Biochemist: The target is 3-demethylubiquinone-9 3-methyltransferase from Coriobacteriia, possibly just one domain of it: MRDNEHSQYQTVLPGDTGAPEYGELQHLVDGLFEDDPKRLVSKIDVLVRADIEGICGDLREVVDLLPGGRYTRRRLCDQMNSIITAHGWGYSYGTVY

The starting minibinder is: SKVTLDDIIEYIQRVTDFVKKYRDKIKREAKSPDAARRTIRELGIIIPRAMRALARLIRQYLQ

Folding the sequences together gives this model.
């Protein structure tokens, strides 16, 4: 289980009340391309990283729904964002870049 | 229809690649016991997750 405390700031800002898992997909994407920003990743690459990082629930569904194939960072983010938007999850979990 | 033999092979390969990166990091950190210990602790979290996920993938293949 992830630690839900992300910061010492106790700021309540308009629009910052997303789900506790907000930003986990961005962290996943950042990790996939950290060593080589120009690599191609397969759906299996994404699944392995998600498993290792403990991605579950709705965010796991985003990963599970990825079409098979090979992805640049841009294409992976576009596909994930399409899935996020189709479920209305943008506020809860954010989009990725 | 869902999980193929190639999927299982690829999954195993990617986990192996990931564990090798940790092995290499531990080697680089050999003269810093605190850093190596932290990396080994991370590996101790990662491996059980990867094995449970692989077991699930295998079950899906065998259905």
């Amino acid at each position: 289980m992830r630690d839900n405390e992300h910061s010492q700031y106790q700021t309540v800002l308009p629009g910052d009340t997303g789900a506790p898992e907000y930003g986990e997909l961005q962290h996943l994407v950042d990790g996939l391309f950290e060593d080589d920003p120009k690599r191609l990743v397969s759906k299996i690459d994404v699944l392995v990283r998600a498993d290792i990082e403990g991605i579950c629930g709705d965010l796991r569904e985003v990963v599970d729904l990825l079409p098979g194939g090979r992805y640049t960072r841009r294409r992976l983010c576009d596909q994930m964002n399409s899935i996020i938007t189709a479920h209305g999850w943008g506020y809860s979990y954010g989009t990725v870049y | 229809s869902k999980v193929t033999l190639d999927d299982i092979i690829e999954y195993i390969q990617r986990v192996t690649d990931f564990v090798k990166k940790y092995r290499d990091k531990i080697k680089r950190e050999a003269k810093s016991p605190d850093a190596a210990r932290r990396t080994i602790r991370e590996l101790g979290i990662i491996i059980p997750r990867a094995m449970r996920a692989l077991a699930r993938l295998i079950r899906q293949y065998l259905q």

Where do they meet?

Structural biologist: Mostly along a target helix, where hydrophobic I44, V48 and I52 lie beside acidic D45 and D51. The binder's first helix runs along this strip, and its second meets the end around target D51, I52 and G54. All the structures and binding outcomes here come from computation, not measurement.

Biochemist: Take E10Y with K21R, in the binder's first helix. E10 hydrogen-bonds to target S42 and rests on I44 near D45, while binder K21 forms a salt bridge with target D35. Is binding tighter or looser?

Structural biologist: Far looser than the start, by prediction, with no reliable placement of the binder. Losing those polar pairings may be responsible, but neither edit can be singled out.

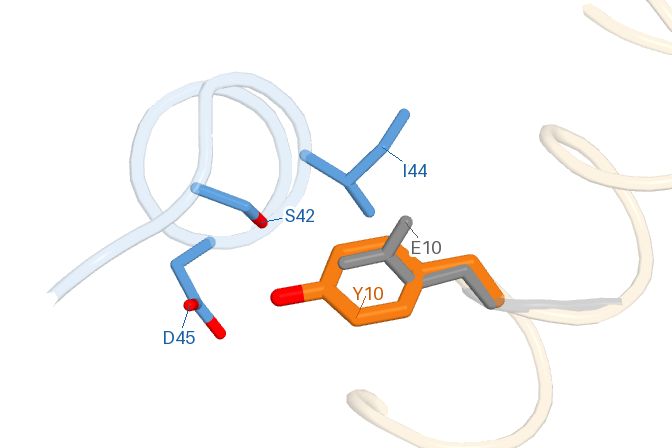
Binder E10Y laid onto the earlier pose near target S42, I44 and D45, with the old side chain gray, the new one orange and target residues blue. The close-ups each come from a single predicted structure, whose polar contacts are dashed; the discussion ignores those that don't recur across predictions.

Biochemist: Binder Y11 lies against target I44 and V48 and hydrogen-bonds to D51. Binder F18 touches target R49 and I52. Is Y11A with F18L bad news?

Structural biologist: Yes, the prediction is very bad news, and no convincing complex emerges. Removing both rings probably uncovers much of the hydrophobic strip.

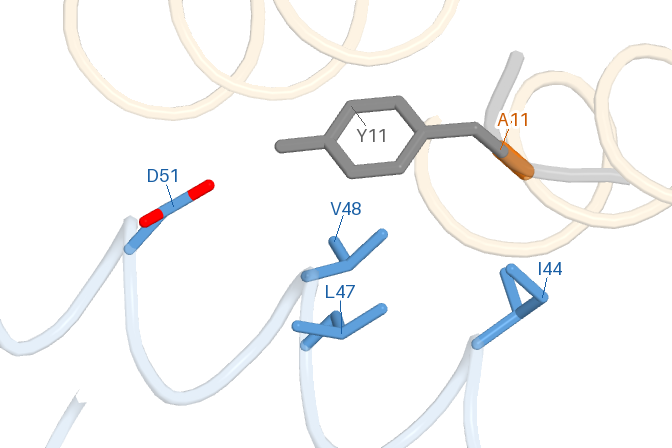
Binder Y11A beside target I44, L47, V48 and D51.

Biochemist: Is Y11H alone, replacing that same tyrosine, a downgrade?

Structural biologist: Yes, a large predicted downgrade, with the binding mode uncertain. Histidine is shorter and more polar, so it may be unable to cover target I44 and V48 while reaching D51.

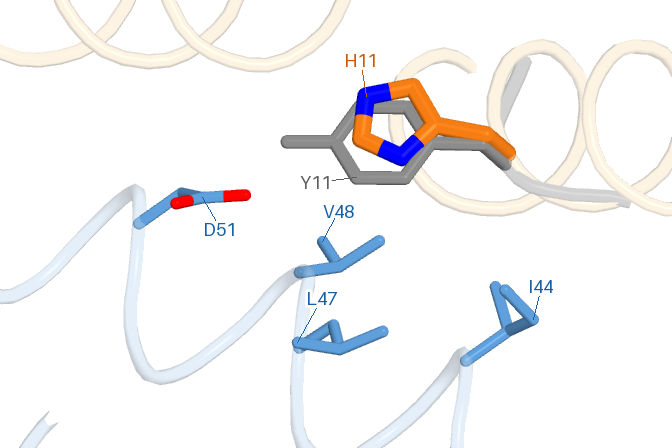
Binder Y11H laid onto the earlier pose near target I44, L47, V48 and D51.

Biochemist: On the second helix, binder R49 hydrogen-bonds to the backbone of target I52 and leans on G54. Does R49F improve, impair or maintain binding?

Structural biologist: It is expected to impair it severely. There is no dependable structure to inspect, but phenylalanine's side chain cannot donate that hydrogen bond, which is a plausible cause.

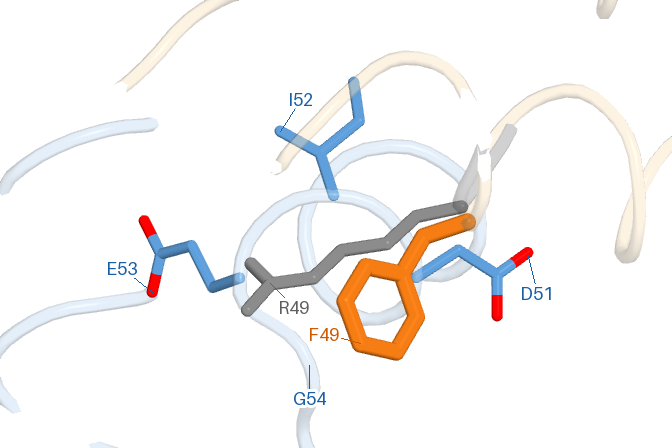
Binder R49F beside target D51, I52, E53 and G54.

Biochemist: Y11W replaces the binder tyrosine spanning target I44, V48 and D51. Tighter or looser?

Structural biologist: Much looser, as modelled, and without a trustworthy pose. Tryptophan can donate a hydrogen bond, but its bulk and differently placed donor may fit poorly here. The start remains the incumbent.

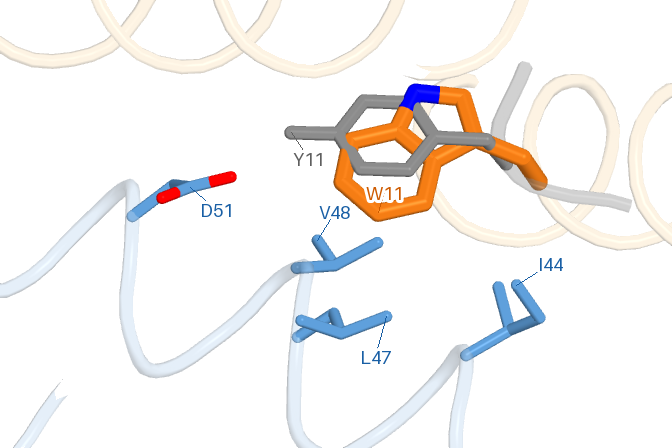
Binder Y11W beside target I44, L47, V48 and D51.

Biochemist: Binder A50, on the second helix, has no consistent target contact. Is A50L bad news?

Structural biologist: No, the prediction is good news, and this variant becomes the incumbent. Leucine reaches target D51 and I52. Elsewhere, binder V15, F18 and A53 lose touch with target V48, R49 and D51, respectively. The added hydrophobic cover on target I52 probably outweighs those losses.

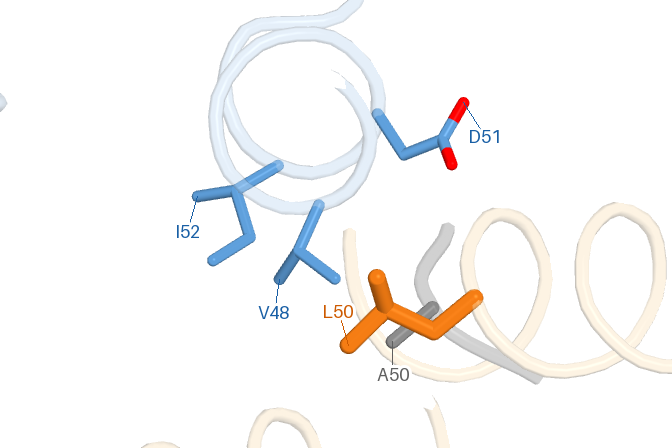
Binder A50L beside target V48, D51 and I52.

Biochemist: So V15, on the binder's first helix, now lacks a steady partner. Is V15A a downgrade?

Structural biologist: No, it is computed to be a lateral move, and the incumbent stays. Alanine grazes target V48. Binder F18 picks up target V48 and R49 while binder L50 loses target D51, changes that may cancel.

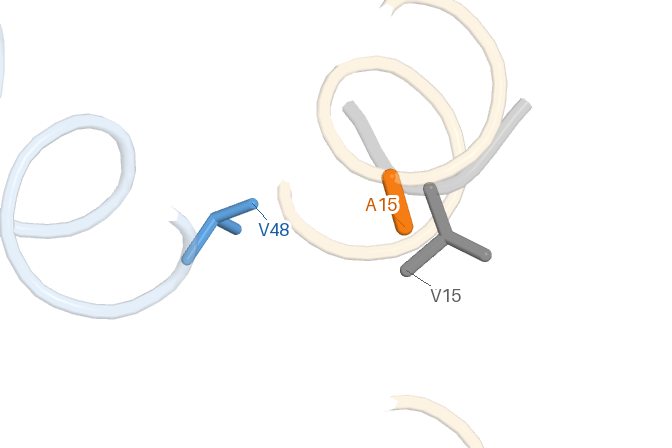
Binder V15A beside target V48.

Biochemist: Binder R14 forms a salt bridge with target D45, touches V48 and lies near R39. Binder Y11 still spans target I44, V48 and D51. What is your estimate for Y11V with R14M?

Structural biologist: Predicted binding is badly impaired, leaving no credible pose. Both side chains lose their polar groups, and valine offers less surface than tyrosine, so either edit could contribute.

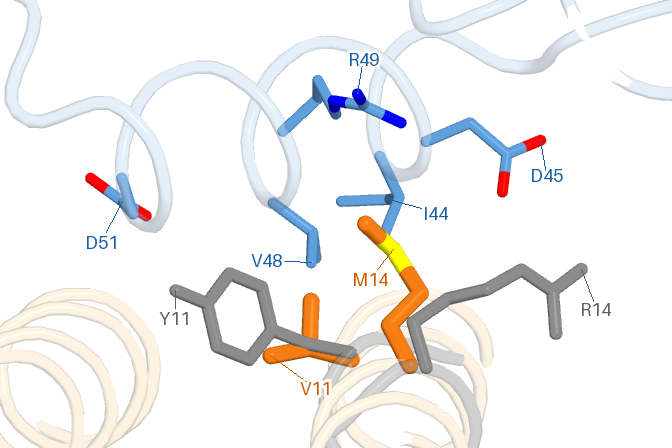
Binder R14M and Y11V laid onto the earlier pose near target I44, D45, V48, R49 and D51.

Biochemist: Neither E42 nor M51, in the binder's second helix, regularly touches the target. Is E42K with M51P tighter or looser?

Structural biologist: Far looser in the prediction, with the binder's position unresolved. Proline could disrupt the helix, though the charge reversal might also matter.

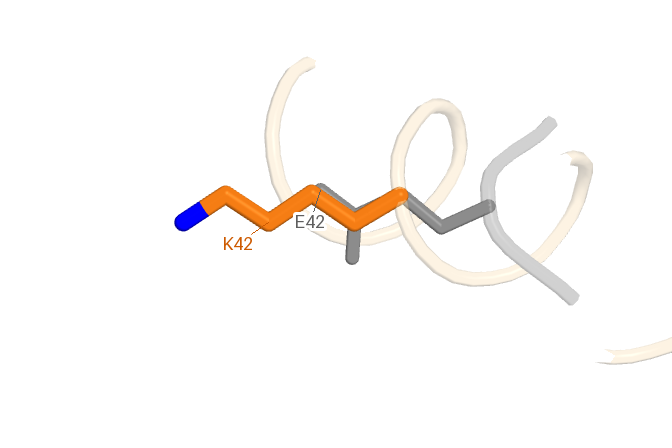
Binder E42K, with no target residue close enough to draw.

Biochemist: Is E42H alone, at that same noncontacting position, bad news?

Structural biologist: Yes, modelled binding weakens. Histidine makes no lasting target contact either, so the contacts don't explain it.

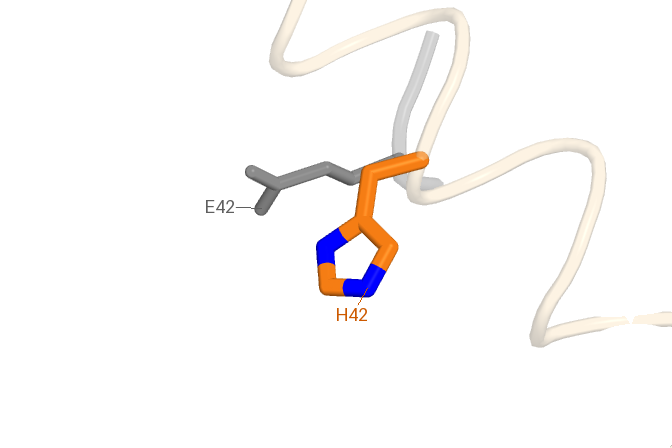
Binder E42H, with no target residue close enough to draw.

Biochemist: Binder D34 is also on the second helix and off the interface. Is D34S a downgrade?

Structural biologist: No, a predicted lateral move, and it isn't kept. Serine likewise stays clear of the target, which may be why little changes.

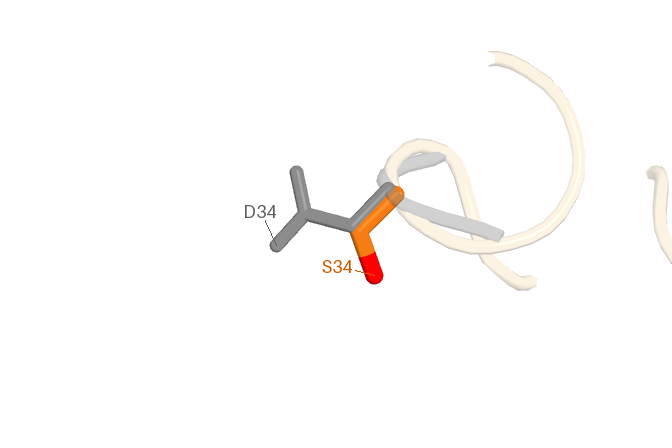
Binder D34S, with no target residue close enough to draw.

Biochemist: Now estimate V15A with T39G, one edit on each binder helix. Neither old residue consistently meets the target.

Structural biologist: The pair is expected to improve binding, and both edits join A50L in the incumbent. Binder A15 brushes target V48, and binder A53 replaces L50 against target D51. Since V15A alone is neutral, the gain seems to need T39G, alone or in combination. Yet the glycine has no steady target contact, so the mechanism is unclear.

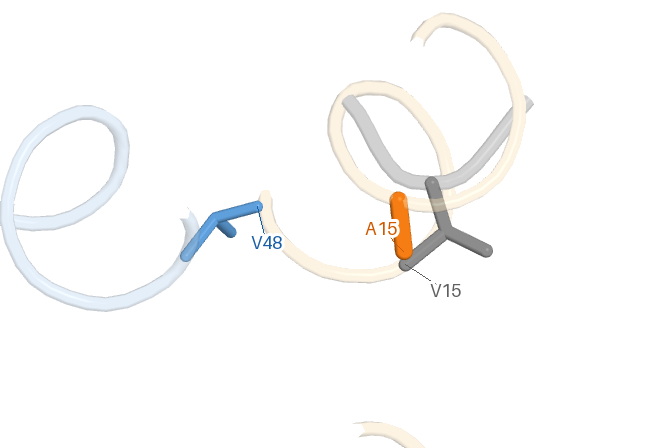
Binder V15A beside target V48.

Biochemist: With binder A53 now resting on target D51, is A53G tighter or looser?

Structural biologist: Tighter, by prediction, so it is carried forward. Glycine only skims target D51. Dropping the methyl group may let the second helix settle more comfortably beside that aspartate.

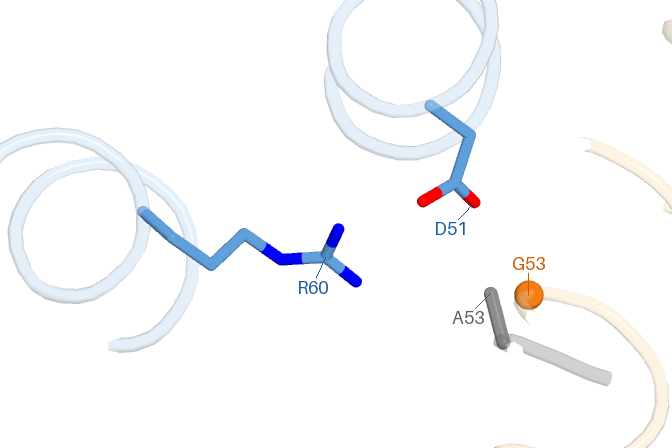
Binder A53G beside target D51 and R60.

Biochemist: In this incumbent, binder Y11 still covers target I44 and V48 and hydrogen-bonds to D51. Is Y11L bad news?

Structural biologist: Yes, computed binding is weaker. Leucine keeps the contacts with target I44 and V48 but loses the hydrogen bond, suggesting that hydrophobic packing is only part of tyrosine's job.

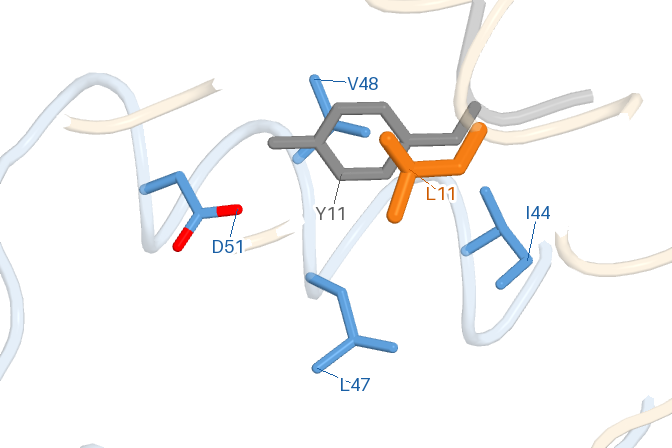
Binder Y11L beside target I44, L47, V48 and D51.

Biochemist: Binder R14 now touches only target V48, and binder R56, on the second helix, sits near the like-charged target R60. Is R14S with R56K a downgrade?

Structural biologist: No, essentially a lateral move in the prediction, so neither is kept. Serine touches target V48 and hydrogen-bonds to D45, perhaps making up for its smaller size. Lysine leaves a positive charge near target R60, so any repulsion probably persists.

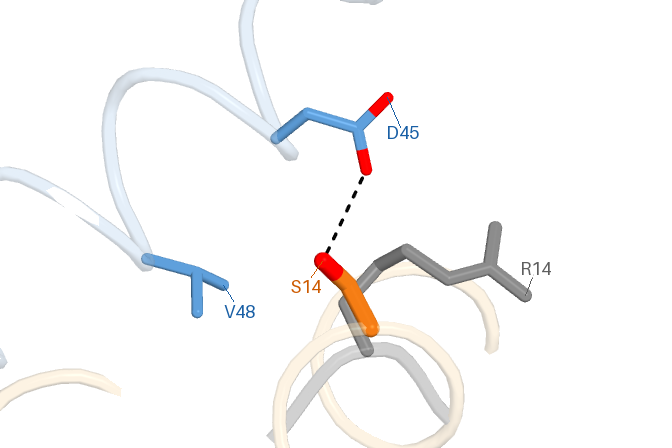
Binder R14S beside target D45 and V48.

Biochemist: Binder R41, on the second helix, has no regular target partner. Does R41E improve, impair or maintain binding?

Structural biologist: It is expected to maintain it, and the incumbent stands. Glutamate finds no partner either, so this charge seems to matter little.

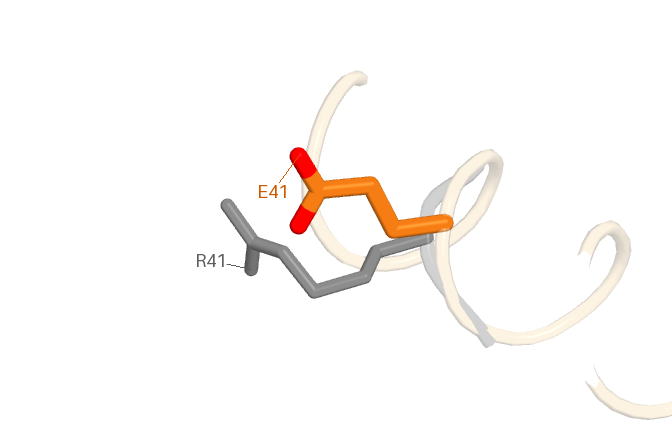
Binder R41E, with no target residue close enough to draw.

Biochemist: Further along that helix, binder I46 lies against target I52. Is I46V tighter or looser?

Structural biologist: Neither; predicted binding is about the same, and isoleucine stays. Valine still reaches target I52, so the extra carbon appears dispensable.

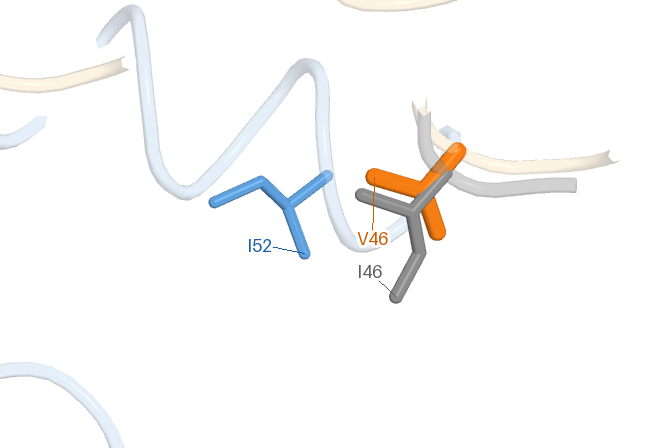
Binder I46V beside target I52.

Biochemist: Binder L50 sits against target I52, and binder G53 skims target D51. Is L50A with G53A bad news?

Structural biologist: Yes, modelled binding falls sharply. Binder A50 no longer reaches the target, and binder A53 meets target D51 again while binder R49 loses it. Binder F18 gains target R49, apparently without compensating. Each edit undoes an earlier gain, so both probably contribute.

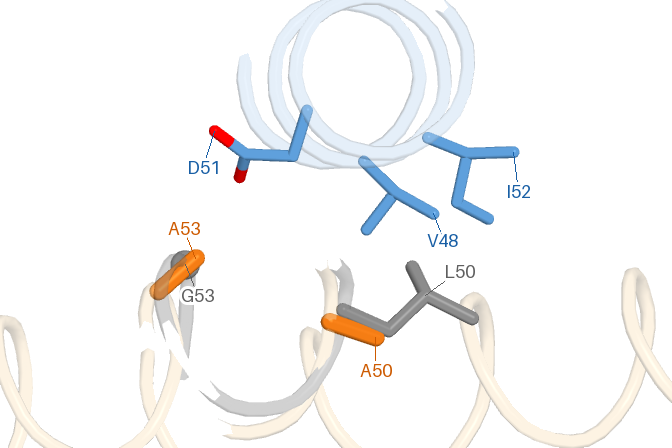
Binder L50A and G53A beside target V48, D51 and I52.

Biochemist: Which design ranks best overall?

Structural biologist: The one carrying V15A, T39G, A50L and A53G. It is predicted to bind far better than the start, with a confidently modelled interface: SKVTLDDIIEYIQRATDFVKKYRDKIKREAKSPDAARRGIRELGIIIPRLMRGLARLIRQYLQ

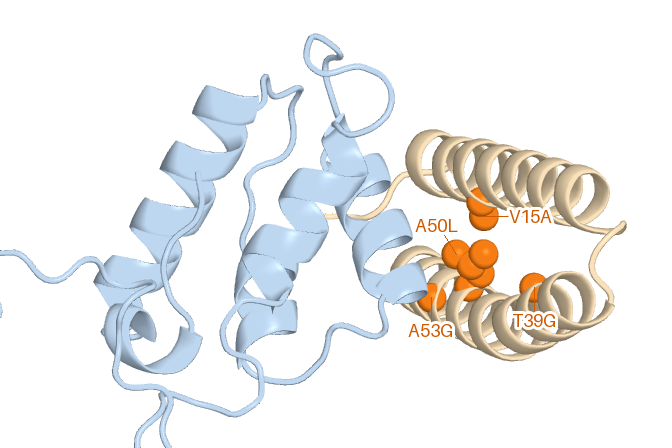
The whole final complex, with the target pale blue, the binder pale orange and side chains that differ from the start as orange spheres.

Biochemist: What does this target want from a binder?

Structural biologist: The predictions favor hydrophobic cover over target I44, V48 and I52, with hydrogen bonds along the edge. At binder position 11, tyrosine supplies both, and every variant replacing it fares worse. Target I52 is surrounded by binder F18, leucine at 50, and isoleucine or valine at 46, while its backbone accepts a hydrogen bond from binder R49. Glycine is preferred to alanine at binder 53, next to target D51.

At the other end, binder D7 and E10 cover target I44, with E10 also pairing with target S42 and R70, though neither is edited alone. Binder 14 accepts serine, at least alongside R56K, and binder 34 and 41 tolerate the edits tried.

The predictions argue against shrinking binder L50, putting phenylalanine at binder 49 and, less certainly, placing proline in the second helix. They also counsel care away from the interface, where binder E42H hurts and V15A with T39G helps for reasons the contacts leave open.